Designing a minibinder against DinB

The target is the damage-inducible protein DinB, or possibly one domain of it. Target sequence: MISAEYCRLMSRYNTWQNTSLVTAADGLTEIARHKDRGAFFQSIAATLNHLYWADALILQRLKGNERPEKTITHSLTSPSDWNEFKALRSKRDEEIEEWAAGLGDADLNGMVVWYPGDGSTRIEKPKTLCAAELFNHQTHHRGQVHAMLTAAGAEPEPTDLSVLP

The binder is an 80-residue helical minibinder. Starting sequence: DDDDDDDDDDDEEEDEALLEFLEELKEILEEELKIFEDKYDFPYEDSEYSTPHFREFIRLEMAKARVEVEIKEIKERLAK

Predicted starting complex, target first:
Amino acid sequence: MISAEYCRLMSRYNTWQNTSLVTAADGLTEIARHKDRGAFFQSIAATLNHLYWADALILQRLKGNERPEKTITHSLTSPSDWNEFKALRSKRDEEIEEWAAGLGDADLNGMVVWYPGDGSTRIEKPKTLCAAELFNHQTHHRGQVHAMLTAAGAEPEPTDLSVLP
Amino acid sequence: DDDDDDDDDDDEEEDEALLEFLEELKEILEEELKIFEDKYDFPYEDSEYSTPHFREFIRLEMAKARVEVEIKEIKERLAK
Repeated sequence: MISAEYCRLMSRYNTWQNTSLVTAADGLTEIARHKDRGAFFQSIAATLNHLYWADALILQRLKGNERPEKTITHSLTSPSDWNEFKALRSKRDEEIEEWAAGLGDADLNGMVVWYPGDGSTRIEKPKTLCAAELFNHQTHHRGQVHAMLTAAGAEPEPTDLSVLP
Repeated sequence: DDDDDDDDDDDEEEDEALLEFLEELKEILEEELKIFEDKYDFPYEDSEYSTPHFREFIRLEMAKARVEVEIKEIKERLAK
């Protein structure tokens, strides 16, 4: 379904777009980042925190590792410190690029298995689907953040994949 | 120079009163969140199929986060 080279491309796009959005958000006050702007998770800050947590969740599934400790509901306010978030986001972007750099096409074959909730249900999905979900989920929520940023008067960079630096 | 501006003293009193109110509000929100968590079972990953319970939890959690930002800002002003 998707190739290892596609994953490398989209991992670079992820780093570029997250840097763009974080730089734009860095120009806002902390109150402005937390303002309820009507998004599903209300604010820029919460949506960015969700992205950080969800990237870990999906990436750990792809690696066969344990899920993050925090649940989705508690992830929306963690980390609470903006400078800490910026550092953690950058580090997660490097982690995603390192994962993609190590891929061959054969590594995307097969299934991903995980046990959501209390662990009583087994979910099994194609690994290519889970890899596509990582990037699709990123783009979905980055779109929400981009909309809130432009409404706040911030100016993130262009989003077209074709102009990736 | 002992020329205390009464407006400056009133601002500090207003900030101290606001801080006390916000810390009390934060405690109320924390209590509501705890009651809410004890009452409902939140699935680890079920954000996209939001129940009314999940949406209300988000509202409370985000309200607390905004109060915490206000508290931090006031404490920084008072520390000057």

The site on DinB includes a helical patch at Glu30, Ile31 and His34, a loop carrying Phe40 to Gln42, and a long loop from Arg67 to Thr77. The binder starts with its third helix across much of this surface and the loop after its first helix beside the target's long loop. All structures and binding outcomes here are computed predictions, not measurements.

The first design is Y44F+E70M, which is predicted to bind more weakly than the start. The binder's loop residue Tyr44 lies against the target's Trp53 and long loop, with hydrogen bonds to the backbone of Pro68, Lys70 and Ile72. Phe44 holds no lasting contact, and the binder shifts, losing its Glu45 salt bridge to the target's Arg61. In helix 3, Glu70 only grazes the target's Ile31 and Met70 makes no contact. The missing tyrosine hydroxyl is the likelier cause, though it is not tested alone.

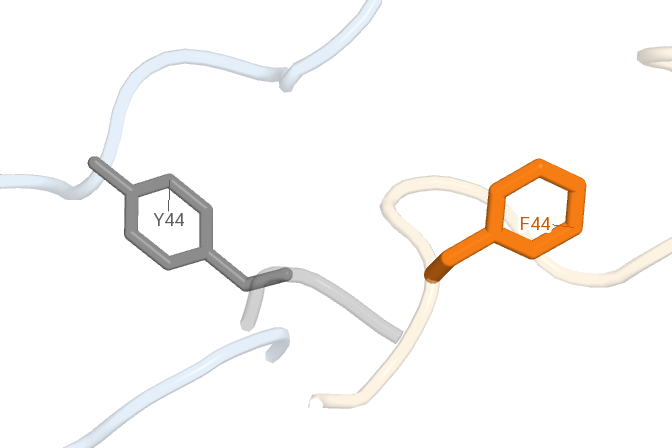
Y44F, with the old binder laid onto the new pose and the old side chain gray and the new one orange; target residues, blue in close-ups, are too distant to be drawn. Here and below, any dashes link polar atoms that lie close in one sampled model; a bond that most other predictions lack is treated as absent in the text.

Introducing I35A into the starting binder leaves its predicted affinity about the same. Neither side chain at this helix 1 position engages the target, and the starting design stays.

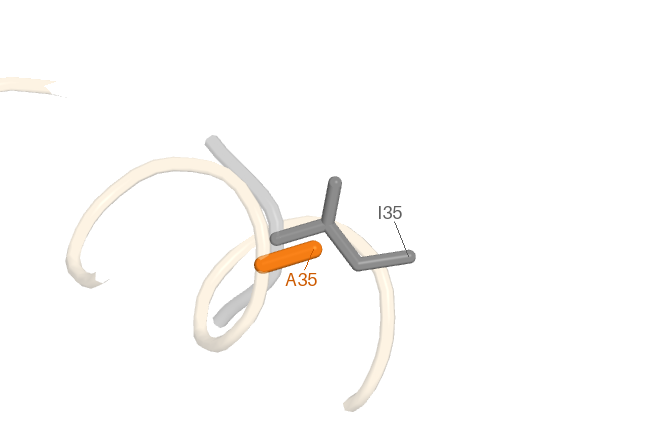
I35A, with no target residue near enough to be drawn.

D46P+S50Y helps predicted binding. Both positions are in helix 2, and neither old residue contacts DinB. Tyr50 reaches the target's Phe40, and the binder's Arg55 gains a hydrogen bond to that residue's backbone, although Tyr44 gives up some contacts with the long loop. Pro46 makes no contact here but may steady the start of its helix. The new aromatic pairing is a plausible source of the gain, but the changes are not separated. This becomes the best design so far.

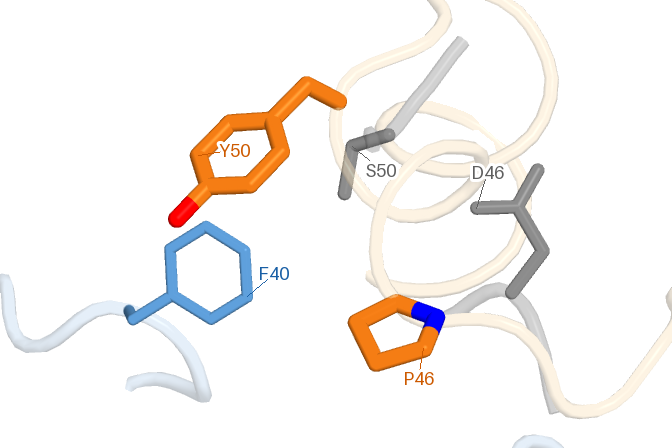
D46P+S50Y, with the target's Phe40.

Given E61D, computed binding rises. In helix 3, Glu61 touches and hydrogen-bonds to the target's Thr77. Asp61, one carbon shorter, does so with both Thr77 and His74. The binder's Phe57 also meets His74, while its Tyr49 and Met62 meet the target's Phe41. The shorter acid seems to fit between two polar partners and let its neighbours settle against DinB. E61D is carried forward.

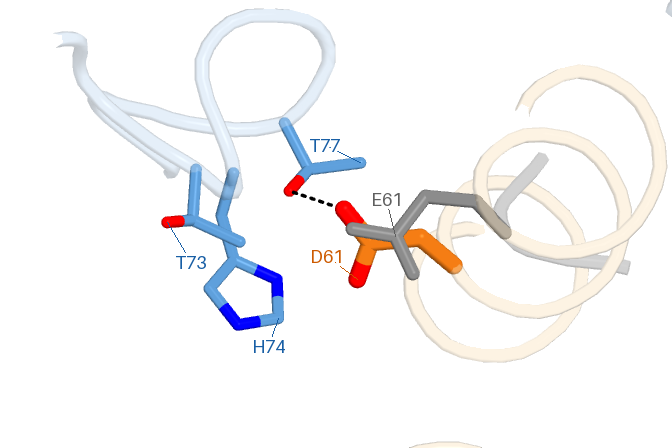
E61D, with the target's Thr73, His74 and Thr77.

E48K+R66S is likely a far poorer binder than the best design so far. Arg66 in helix 3 rests against the target's His34 and hydrogen-bonds to Gln42, whereas the short Ser66 only brushes His34. The binder's Asp61 also loses its bond to the target's His74. Position 48 in helix 2 makes no contact as either residue, so losing arginine's reach is the likelier cause, although the charge reversal may contribute. The pair is not kept.

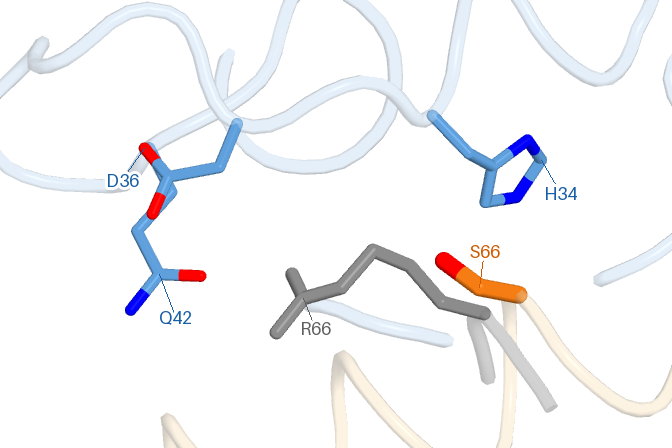
R66S, with the target's His34, Asp36 and Gln42.

The P43T+M62L variant is predicted to bind more tightly than the best design so far. The binder's loop residue Pro43 hardly reaches the target's Thr71, but Thr43 forms a backbone-to-backbone hydrogen bond with Ile72 and touches Gly117. Unlike proline, threonine has a backbone NH and more freedom to align with a neighbouring chain. In helix 3, Leu62 keeps methionine's contacts with the target's Gln42, Ala46 and Leu76, gives up Phe41, and is less flexible. Either change could supply the gain, and both are carried forward.

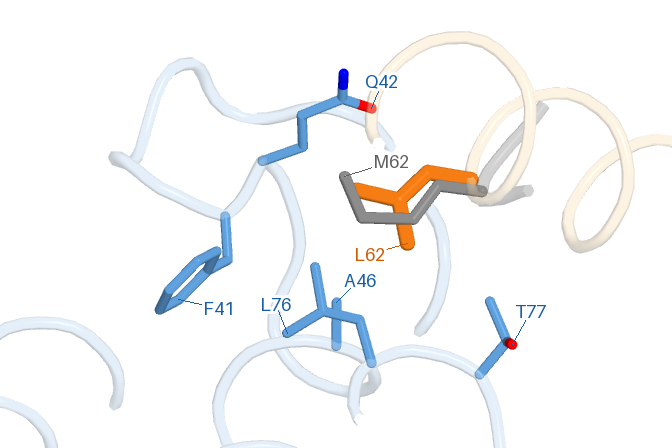
M62L, with the target's Phe41, Gln42, Ala46, Leu76 and Thr77.

Introducing Y49W+D61I lowers predicted affinity. By now Tyr49 in helix 2 sits among the target's Phe40, Phe41, His50, Ile72 and Leu76, hydrogen-bonding to His50 and Ser75. The bulkier Trp49 touches only Trp53 and Ile72. Ile61 meets the target's Thr73 but cannot replace aspartate's hydrogen bonds to His74 and Thr77. Both positions lose polar contacts, so either could be responsible, and neither change is kept.

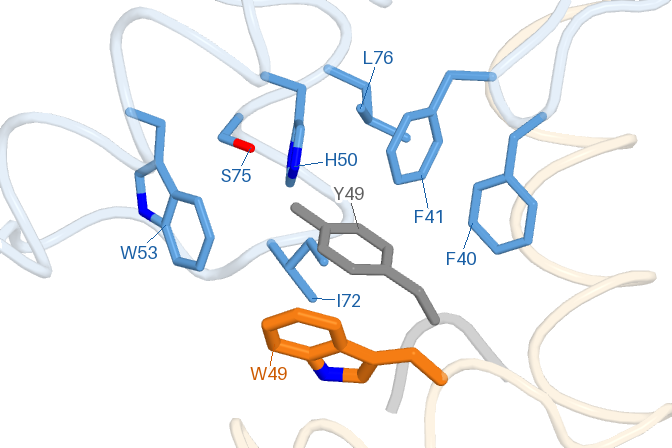
Y49W, with the target's Phe40, Phe41, His50, Trp53, Ile72, Ser75 and Leu76.

Y50F+R55Y hinders binding in the prediction. Both new rings still touch the target's Phe40, but Tyr55 in helix 3 lacks arginine's hydrogen bond to its backbone, and the binder's Tyr49 loses the target's Phe41. The lost bond, the missing hydroxyl at position 50 or crowding by another ring could each matter. The pair is dropped.

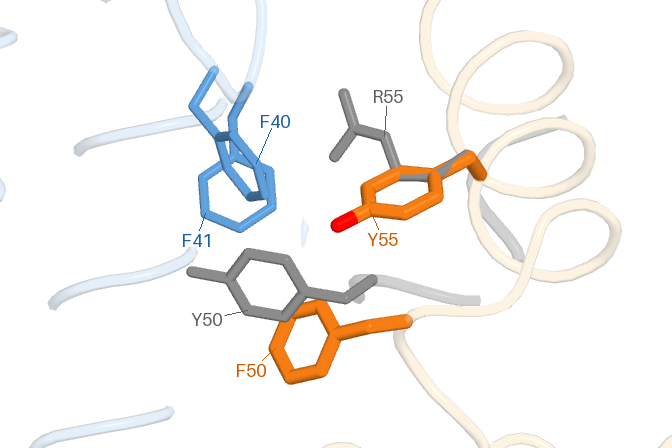
Y50F+R55Y, with the target's Phe40 and Phe41.

With E45D, modelled binding stays level. The binder's loop residue Glu45 touches the target's Pro116, and the shorter Asp45 falls out of contact. That contact appears to be worth little, and the best design so far stands.

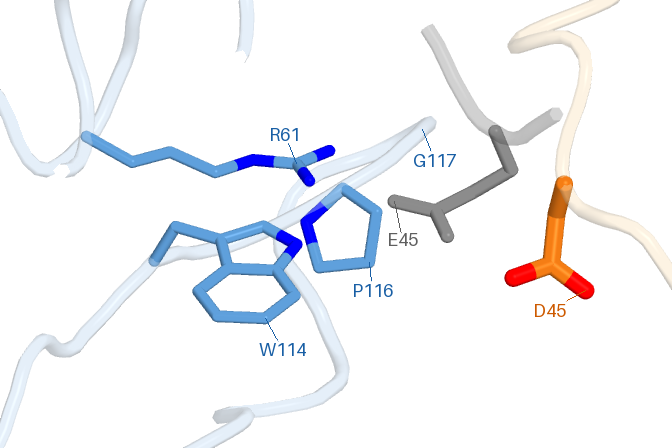
E45D, with the target's Arg61, Trp114, Pro116 and Gly117.

D8S is likely on par with the best design so far. Position 8 lies in the binder's acidic N-terminal stretch, and neither residue engages DinB. The change is not kept.

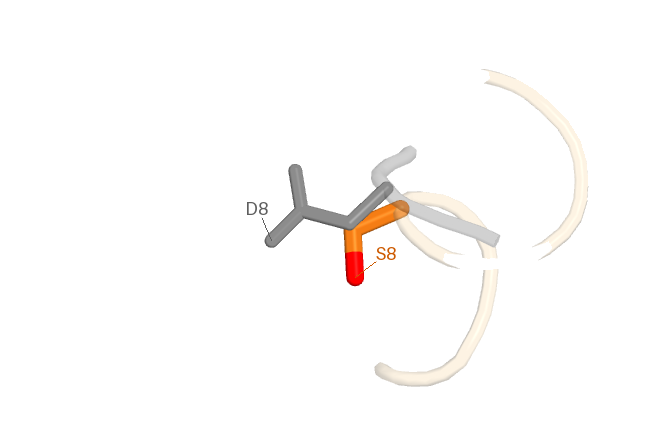
D8S, with no target residue close enough to be drawn.

The F54M+F57Y variant and the best design so far are predicted to bind about equally. In helix 3, Phe54 covers the target's Ile72 and Thr73, and Phe57 lies against Thr73 and His74. Met54 loses its hold and Tyr57 only skims His74. The contacts do not explain the even result, which suggests these rings add little. The pair is not adopted.

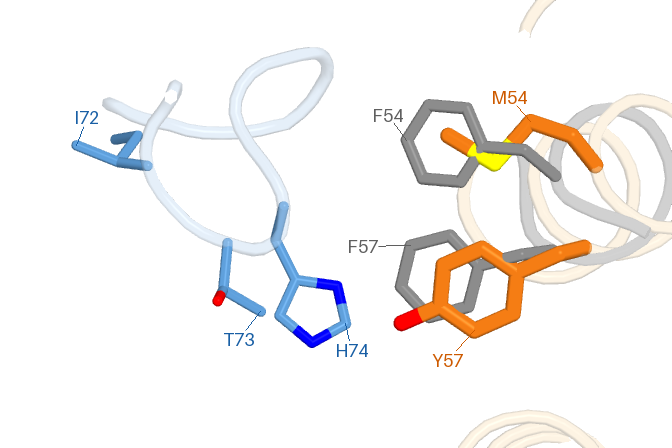
F54M+F57Y, with the target's Ile72, Thr73 and His74.

Introducing F42L+Y49E roughly preserves predicted affinity. In the binder's loop, Leu42 contacts the target's Thr73, which Phe42 now only grazes. Glu49 keeps the target's Phe40 and Phe41 but loses tyrosine's other contacts, including both hydrogen bonds. Either Leu42 compensates or Tyr49 matters less than its many contacts imply. Neither change is kept.

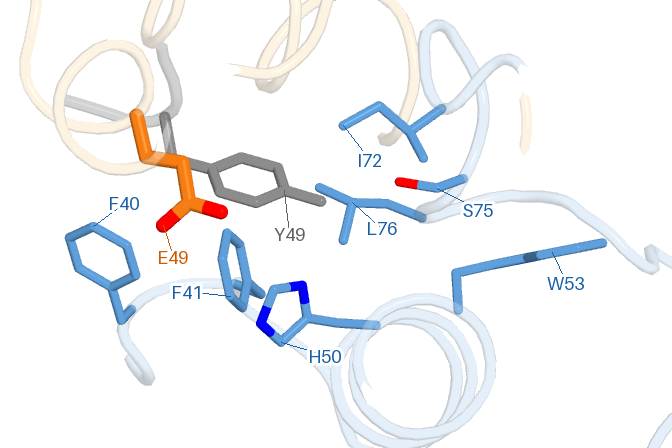
Y49E, with the target's Phe40, Phe41, His50, Trp53, Ile72, Ser75 and Leu76.

Y49F+F54M is predicted to be binding-neutral. Phe49 occupies much the same pocket as tyrosine, trading the target's Leu76 for Trp53 and giving up the hydrogen bonds. Met54 only brushes the target's Ile72, and the binder's Glu45 regains its salt bridge with the target's Arg61. The Tyr49 hydroxyl thus looks dispensable, which points to D61I or tryptophan's bulk as the cause of the Y49W+D61I loss. The best design so far is unchanged.

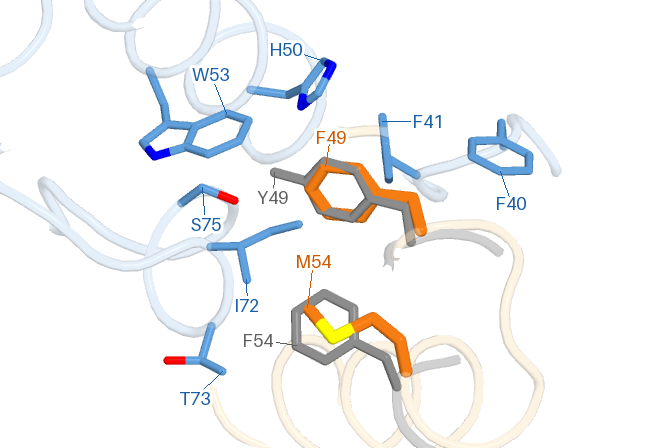
Y49F+F54M, with the target's Phe40, Phe41, His50, Trp53, Ile72, Thr73 and Ser75.

Given R55S, computed binding holds about level. Ser55 gives up both the contact and the hydrogen bond with the target's Phe40, while the binder's Tyr44 gains both kinds of interaction with the target's Thr73. Losing the arginine's bond is therefore unlikely to explain the Y50F+R55Y result on its own. Arg55 stays.

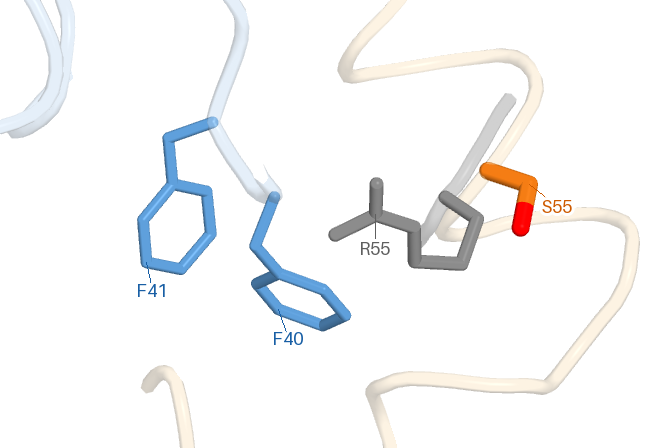
R55S, with the target's Phe40 and Phe41.

R55L+D61S is likely a poorer binder than the best design so far. Leu55 still touches the target's Phe40, without the hydrogen bond. Ser61 only grazes the target's Thr73 and Thr77 and loses both of aspartate's bonds, and the binder's Tyr49 slips from the target's Phe41 and His50. Since Arg55 is replaceable by serine, D61S is the main suspect, though leucine could carry its own cost. The pair is not kept.

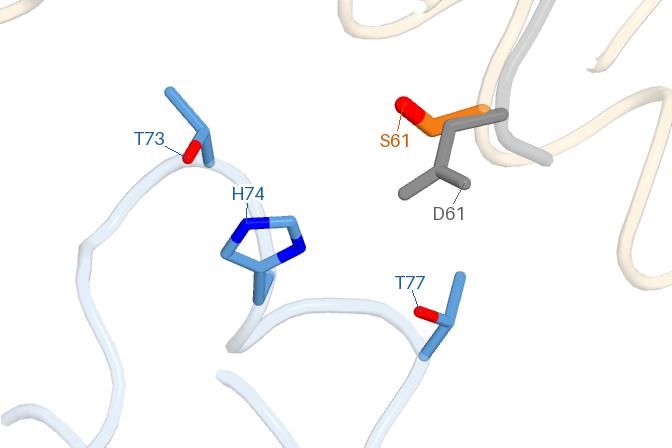
D61S, with the target's Thr73, His74 and Thr77.

The best design overall is D46P+S50Y+E61D+P43T+M62L. It is predicted to bind far better than the start, with a confidently modelled interface. Final sequence: DDDDDDDDDDDEEEDEALLEFLEELKEILEEELKIFEDKYDFTYEPSEYYTPHFREFIRLDLAKARVEVEIKEIKERLAK

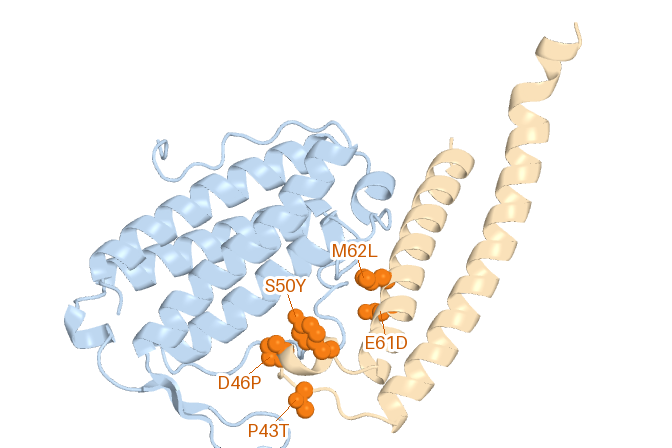
The final complex, with the target pale blue, the binder pale orange and the side chains that differ from the start as orange spheres.

The predictions favor a binder that pairs well-placed hydrogen bonds with hydrophobic cover. The clearest preference, shown by a single change, is a short acid at binder position 61 bridging the target's His74 and Thr77. Evidence from paired changes supports a long hydrogen-bond donor, Arg66, at the target's His34 and Gln42, and Tyr44 along the target's long loop. The favored design also has Thr43 pairing with the backbone of the target's Ile72, Pro46 starting helix 2, Tyr50 against the target's Phe40, and Leu62 against its Ala46 and Leu76.

Binder positions 8 and 35 look free to vary, and 42, 45, 49, 54, 55 and 57 each tolerate some substitution despite touching DinB. The predictions argue against shortening Arg66, removing the Tyr44 hydroxyl or replacing Asp61 with isoleucine or serine, and more tentatively against Trp49 and Y50F+R55Y, although none of these is tested as a single change.